Client: The target is a UspA domain-containing protein from Bacteroidota.

Target sequence: MRSDGAIVVLSEQSEASAAALLFADTIGKNIKRTVVPIVIGGQQSKVSNVAEIGAFVDNFESAMLVFDLRDIRKIQTYLSACRNIRIPYCFVKPEQTVDFKKIAVPISMLIEDKEKGPFASMFGRFFSSEITVFEPNDYGSKAKKNSQAICTLFDSFHLSYQIRKGRKNSFGIEFEVAISAHEQSYGLVIVSASREYGLDDIIFGCKEKKIIKKAQVPIMLINPRADLYTLCD

Starting minibinder: SALRSTPEDRAALQRLVDEIRRIVARRGMEVEVNASLDGSLPPFDDDEDGEQNAARYRTDGRLWLLRMRFRGDTVTINVELIS

Predicted starting complex, target first:
Amino acid sequence: MRSDGAIVVLSEQSEASAAALLFADTIGKNIKRTVVPIVIGGQQSKVSNVAEIGAFVDNFESAMLVFDLRDIRKIQTYLSACRNIRIPYCFVKPEQTVDFKKIAVPISMLIEDKEKGPFASMFGRFFSSEITVFEPNDYGSKAKKNSQAICTLFDSFHLSYQIRKGRKNSFGIEFEVAISAHEQSYGLVIVSASREYGLDDIIFGCKEKKIIKKAQVPIMLINPRADLYTLCD
Amino acid sequence: SALRSTPEDRAALQRLVDEIRRIVARRGMEVEVNASLDGSLPPFDDDEDGEQNAARYRTDGRLWLLRMRFRGDTVTINVELIS
């Protein structure tokens, strides 16, 4: 029986790190999905180079990507390859541990941050994870509305969660949470990817690269849905 | 150096400003854009908390300096022509 929506572990090394494989195997076991390790650029590999990852996801039913991140200089290349995929993609360094007891969900004023809800709820439902929603130190109400929407989803599943206030505004909250996550015993931080490459990245920064580079825990990235922020902006 | 604002420089600036406004609006934010073709914009006052950013951006055969300051639902963007 072929398993649709596999968890795909991507590595440029002949073997993915124990951490990346354990990350994928732990999730796959709990949500009953096959784990498929792929060596990028290996002979007869389904992914001949990093630029082909998007095409691979389009043609192979994938539920999640897990990058074996050995070289932080590759982060931007991986991000660029993943900009248009609709599944979450995670970055796991060889030295990181796998622990889904507590997960962190920093929330900004941006509408796409609501998309973190369903993925955080997966951890609440299947791992009984303690979810912490971190609200930014903003003057406006947009971040609070996003937090409320996510918490409504968590309430519908009767999940365990708490809300904490961060020190940084909407554009610093994800970095603040990511760099302190290990010290605060979080095993995962869910981050929204940027909407566009180019001028948008210049204005709003390539936050993803900074977060992944500095994080001591795995980072899950969610690409924004264009139809959501076009209609709800 | 002397001011060298040409109609072509002003048109390029307007296209960049229009694109900036569109990108910021799609993010659900308000934008204040200040622009100079002669490099005369003042610096922002406070950058300790990571609320500011600066970058060079090449478009229309020109090199631009963009400086950004984020406050609540508003981003202020200063646009200066470098070359």

Consultant: All structures and outcomes here are computed, not measured, so any effect on binding is a prediction.

Client: The first candidate changes the binder with R27K and D49A. How does it do?

Consultant: R27, in helix 1, forms a salt bridge with target D200 and touches L110, F204 and the like-charged R195. Loop residue D49 has no lasting contact. The candidate scores level with the starting design, which remains the incumbent. The pose shifts, and K27 keeps only target F204. Binder I23 and V24 also reach that ring, perhaps offsetting the lost contacts.

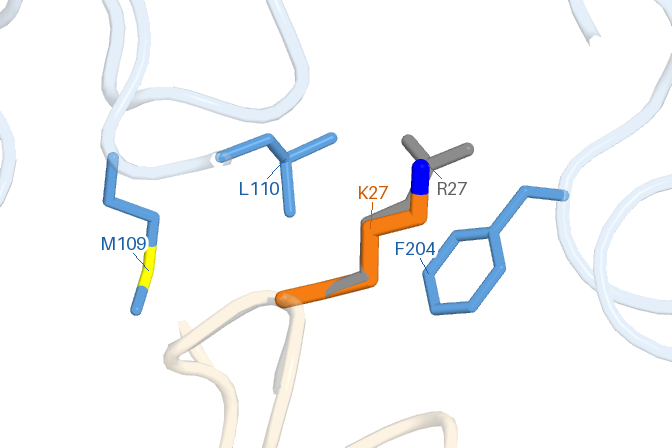
R27K near target M109, L110 and F204, with the old side chain gray, the new one orange and target residues blue. In every panel, a dashed line is a polar contact in that particular model; a bond that most other predictions lack is treated as absent in the text.

Client: What about I23T with I77N?

Consultant: I23 in helix 1 rests against target L199 and D200, and I77 in strand 4 against target I203. This scores below the incumbent. No reliable pose emerges, so I can only infer that polar replacements suit these largely greasy contacts poorly.

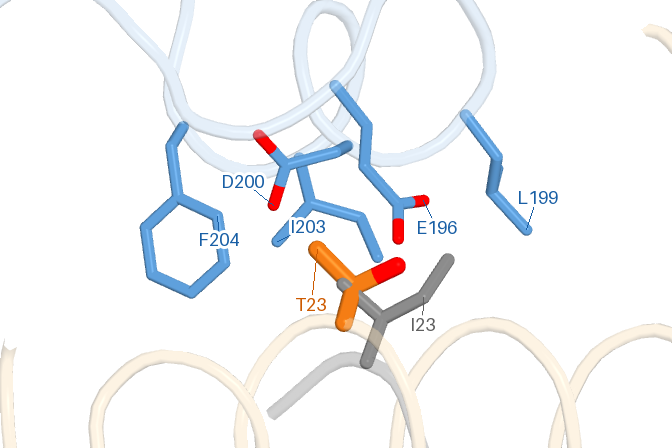
I23T overlaid on the earlier pose, with target L199, D200, I203 and F204.

Client: And R26Y with I77V?

Consultant: R26, in helix 1, has a backbone hydrogen bond with target R195, while I77 meets I203. The result is a tie, and the incumbent stays. Neither new residue holds a steady contact, though binder V24 gains target F204. Both old contacts seem dispensable here, and position 77 can apparently take a smaller nonpolar residue.

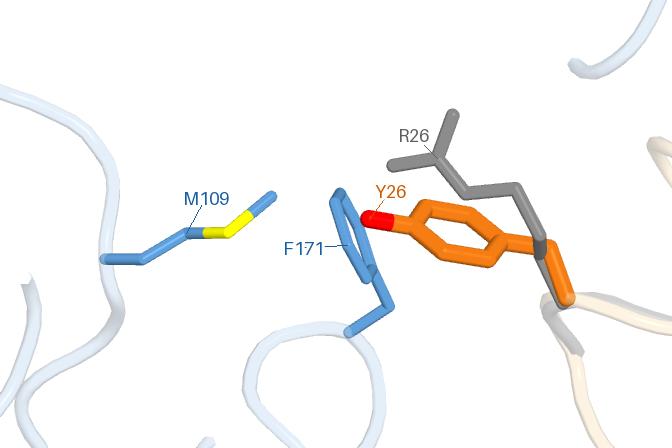
R26Y with target M109 and F171.

Client: Suppose we make V24Y and M29F.

Consultant: V24 in helix 1 grazes target F204, and loop residue M29 lies against target M109, F171 and F204. The pair scores below the incumbent. The predicted pose is uncertain. Added rings might crowd this patch, but there are no dependable contacts to confirm that.

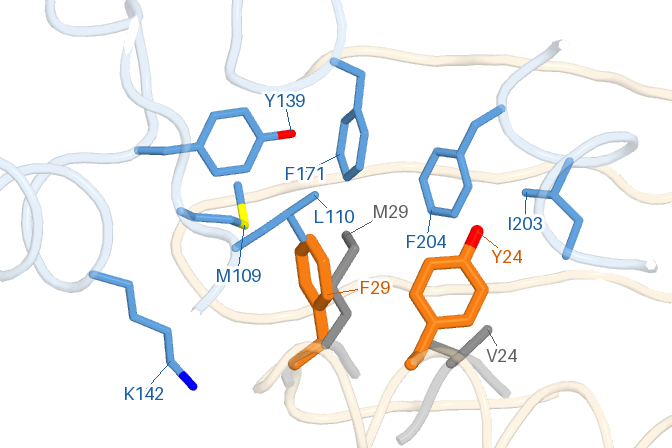
V24Y and M29F near target M109, F171, I203 and F204.

Client: How about R56Y and R58E?

Consultant: Both sit in strand 2, where R56 only brushes target I202 and R58 has no steady partner. This candidate scores far above the incumbent and replaces it. The pose shifts, and Y56 nestles against target V50, A51, T77, S80 and A81, with hydrogen bonds involving backbone at A51 and S80. Binder D46 and E51 gain salt bridges to target R73 and K209, and binder L16 reaches L199, while contacts with target M109, L110 and K142 fall away.

Tyrosine plausibly suits these small residues by offering a flat ring and a hydrogen-bonding tip. E58 makes no steady contact, but its charge could help near the target's basic residues, so the credit belongs to the pair.

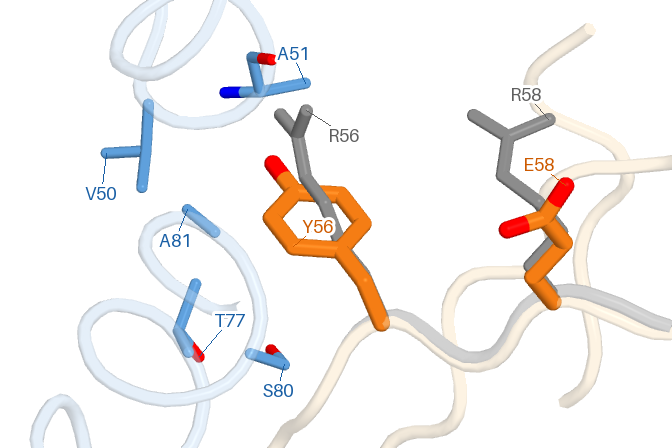
R56Y and R58E with target V50, A51, T77, S80 and A81.

Client: From there, what do E19Q and I23M do?

Consultant: In helix 1, E19 touches target L199, and I23 touches L199, D200 and F204. The candidate scores far below the incumbent. Q19 keeps L199, while M23 keeps L199 and D200 but misses F204. So small a difference in contacts doesn't explain so large a drop.

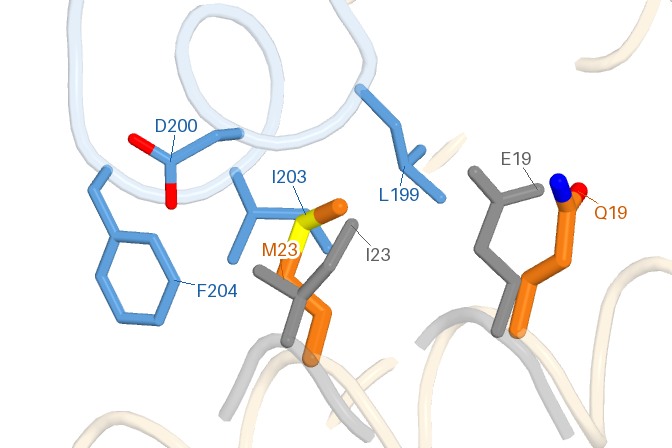
E19Q and I23M with target L199, D200, I203 and F204.

Client: What happens with Y56Q and L66I?

Consultant: Y56 occupies the site around target A51 and S80, and L66 in strand 3 leans on target I202. Together the changes score far below the incumbent, and the complex has no trustworthy pose. Glutamine can hydrogen-bond but lacks the ring's broad surface, which may matter, as may the altered branching at position 66.

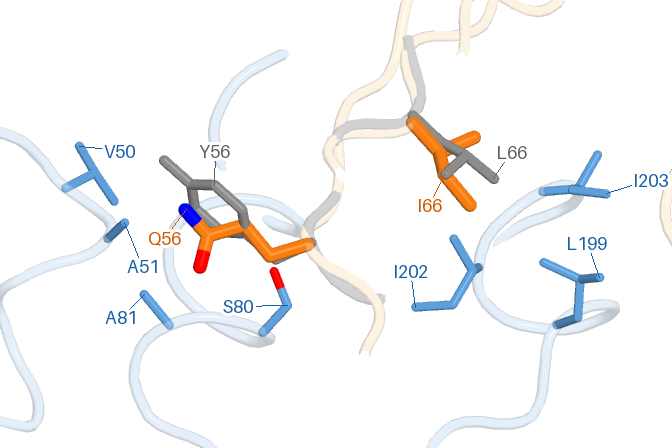
Y56Q and L66I overlaid on the earlier pose, with target A51, S80, L199 and I202.

Client: And A54L with A55Y?

Consultant: In strand 2, A54 hydrogen-bonds through its backbone to target T77, and A55 sits against target Q76 and I202. This one lands far below the incumbent. Y55 reaches target S80, Y197 and I202, but L54 loses T77, and the salt bridges to target R73 and K213 disappear. Bulkier side chains probably keep the strand from lying close enough for its backbone bonds.

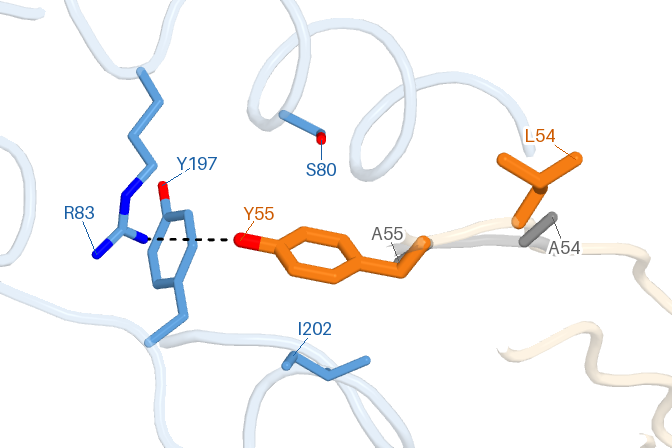
A54L and A55Y with target S80, R83, Y197 and I202.

Client: How do Y56W and Y57K fare?

Consultant: Y56 has its site by target A51 and S80, and its strand neighbor Y57 covers target L199. They score far below the incumbent. W56 lies instead on target G198, L199 and I202, K57 has no lasting contact, and the salt bridges to target R73 and K209 go. Tryptophan may not fit the tyrosine's site, and lysine is a poor partner for a leucine.

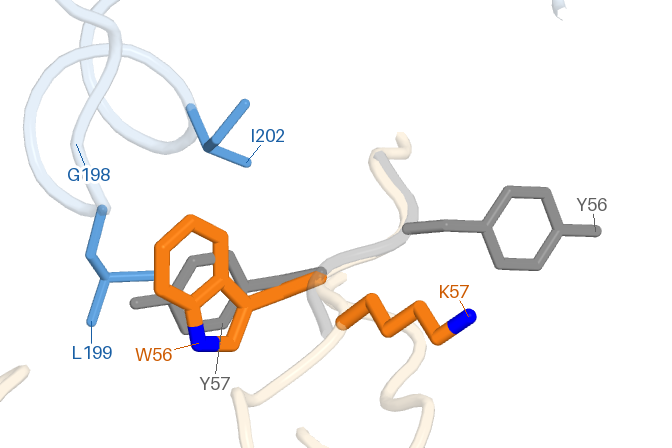
Y56W and Y57K with target G198, L199 and I202.

Client: What about Y56K and L66M?

Consultant: Again the starting contacts are Y56 around target A51 and S80, and L66 on target I202. The score falls far below the incumbent's. M66 finds target L199 and I203, but K56 merely skims I202, and salt bridges to target R73 and K213 are lost. Leaving the tyrosine's site empty is the likelier cost.

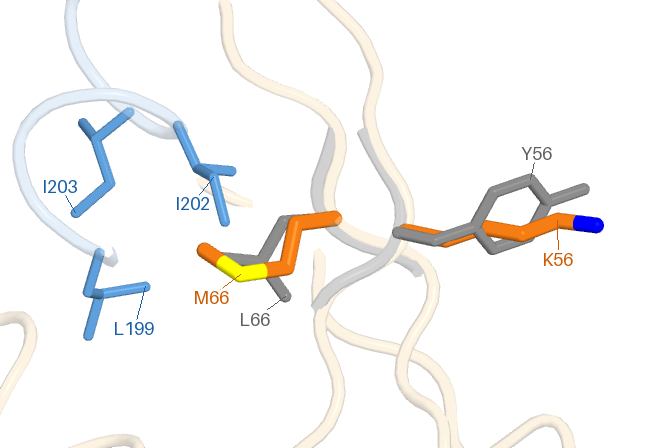
Y56K and L66M with target L199, I202 and I203.

Client: Take V24I with Y57F.

Consultant: V24 lightly touches target I203 and F204, and Y57 rests on target L199. The candidate scores below the incumbent. I24 now presses on both its neighbors, F57 adds target I202, and binder N53 gains a hydrogen bond to target K209. However, N53 loses its packing on target Q76, and the bridges from binder R27 to D200 and E51 to K209 break. The extra nonpolar contact seems not to repay those losses.

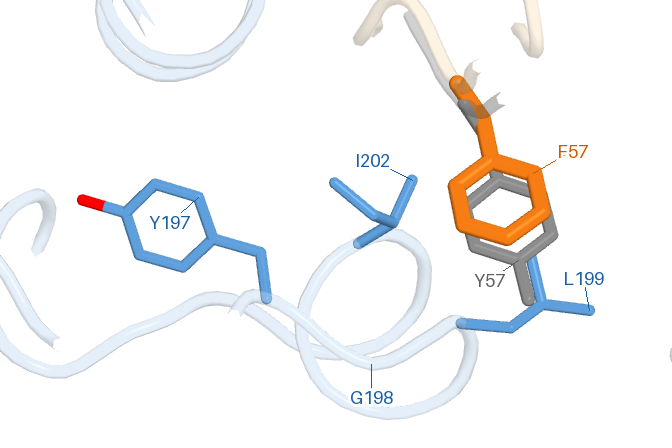
Y57F with target Y197, G198, L199 and I202.

Client: How does R27V with N53Q turn out?

Consultant: R27 pairs with target D200 and lies on F204. N53, in strand 2, hydrogen-bonds to target Q76 and touches K209. This scores far below the incumbent. V27 retains only F204. The longer Q53 leaves Q76 and bonds to target K209 and the backbone of I202 and I203, while binder Y56 loses target A81 and M29 loses F204. The new bonds may come at the price of a less well seated strand.

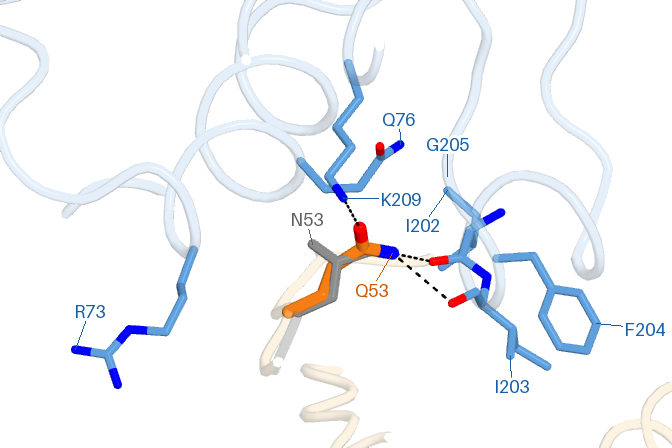
N53Q with target Q76, I202, I203 and K209.

Client: And R27H with N53D?

Consultant: The same contacts are in play, R27 with target D200 and F204, and N53 with target Q76 and K209. The candidate scores above the incumbent and takes over. H27 keeps F204 without the D200 bridge, so that bridge appears unnecessary. D53 preserves the Q76 hydrogen bond and adds a salt bridge to K209. Aspartate probably helps by bringing charge at asparagine's length, though neither change is tested alone.

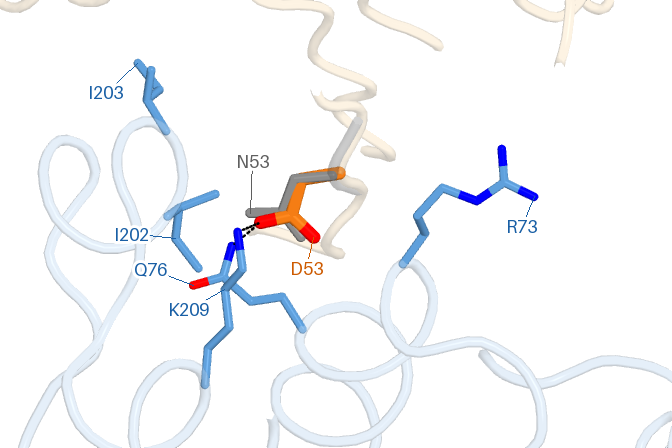
N53D with target R73, Q76 and K209.

Client: What if we then make E51D and D53E?

Consultant: E51 in strand 2 bridges to target K209 and K213, and D53 engages target Q76 and K209. The swap scores far below the incumbent. D51 has no steady partner, and E53 keeps K209 but loses Q76. Since charge is unchanged, reach is the likely problem: too short at 51 and too long at 53.

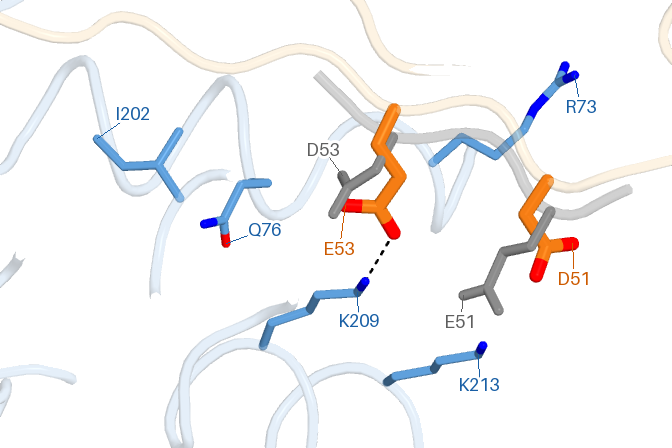
E51D and D53E with target Q76, K209 and K213.

Client: What do L66I and F70W give?

Consultant: Both are in strand 3, with L66 now at the fringe of target L199, I202 and I203, and F70 against I203 and F204. They come out far below the incumbent. I66 just grazes L199, W70 loses F204, and binder I20 slips off target I203. The larger ring may disturb the fit, but L66I appears in an earlier losing candidate too and could contribute.

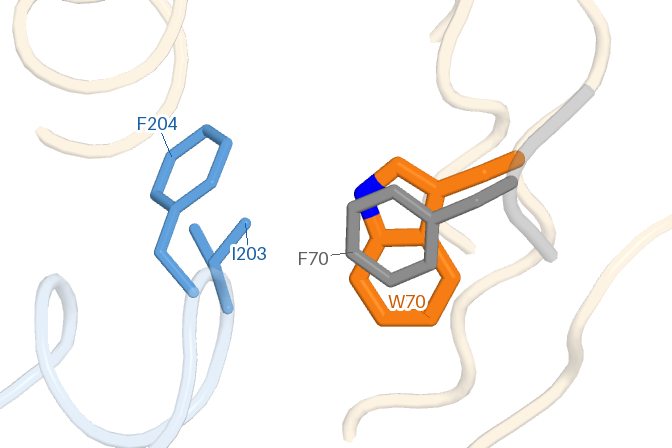
F70W with target I203 and F204.

Client: And Y56N with L66V?

Consultant: Y56 still sits by target A51 and S80, and L66 at the edge of the L199 patch. This candidate scores far below the incumbent. N56 only brushes target I202, V66 has no steady contact, binder D53 loses target Q76, and E51 loses K213. Losing the ring may loosen the strand, although every replacement of Y56 comes with a second change.

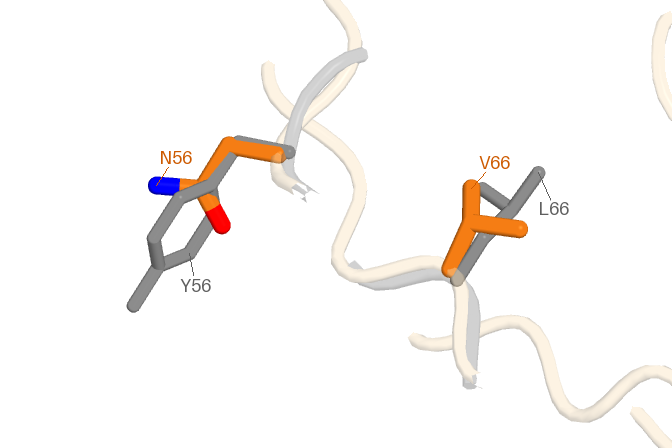
Close-up of Y56N and L66V.

Client: What about E51V and D53G?

Consultant: E51 holds target K209 and K213, and D53 holds Q76 and K209. The score is far below the incumbent's. V51 makes no lasting contact, G53 scarcely reaches target R73, and binder Y56 loses target A81. Removing both acids leaves the lysines without these partners, and glycine may also make the strand floppier.

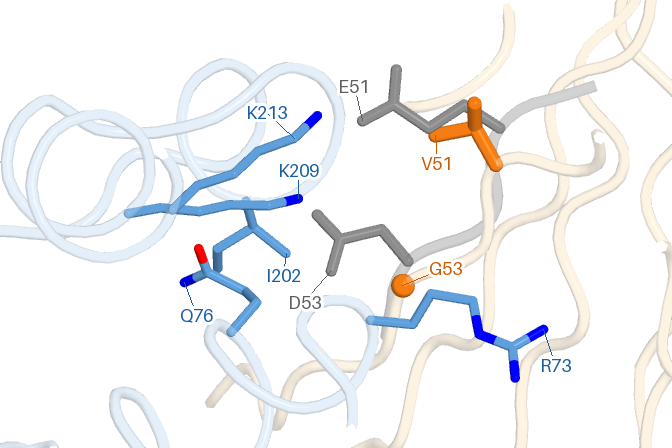
E51V and D53G with target R73, Q76, K209 and K213.

Client: Which design is best overall?

Consultant: The one carrying R27H, N53D, R56Y and R58E. It scores far above the start, and its interface is predicted with confidence.

Final sequence: SALRSTPEDRAALQRLVDEIRRIVARHGMEVEVNASLDGSLPPFDDDEDGEQDAAYYETDGRLWLLRMRFRGDTVTINVELIS

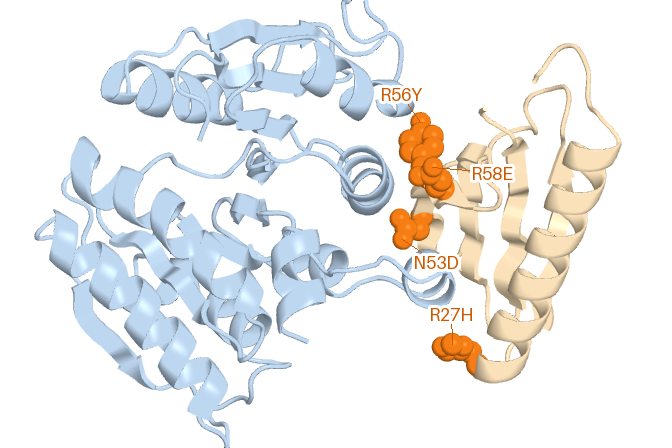
The whole final complex, with the target pale blue, the binder pale orange and side chains that differ from the start as orange spheres.

Client: So what does this target want from a binder?

Consultant: The predictions favor a closely seated strand 2. That means tyrosine at binder position 56 against target V50, A51, T77, S80 and A81, and small residues at 54 and 55 so the backbone can bond to T77. They also favor acids of the proper length: glutamate at 51 for target K209 and K213, aspartate at 53 for Q76 and K209, and D46 for R73.

The target's greasy patch of L199, I202, I203 and F204 is best covered by binder L16, I20, I23, M29, Y57, M68, F70 and I77, with E19 and H27 alongside. Positions 26 and 27 seem more forgiving.

The predictions argue against replacing Y56 or L66, enlarging 54, 55 or 70, resizing or removing the acids at 51 and 53, and putting polar residues at 23 and 77. Because the changes come in pairs, each single-position preference remains an inference.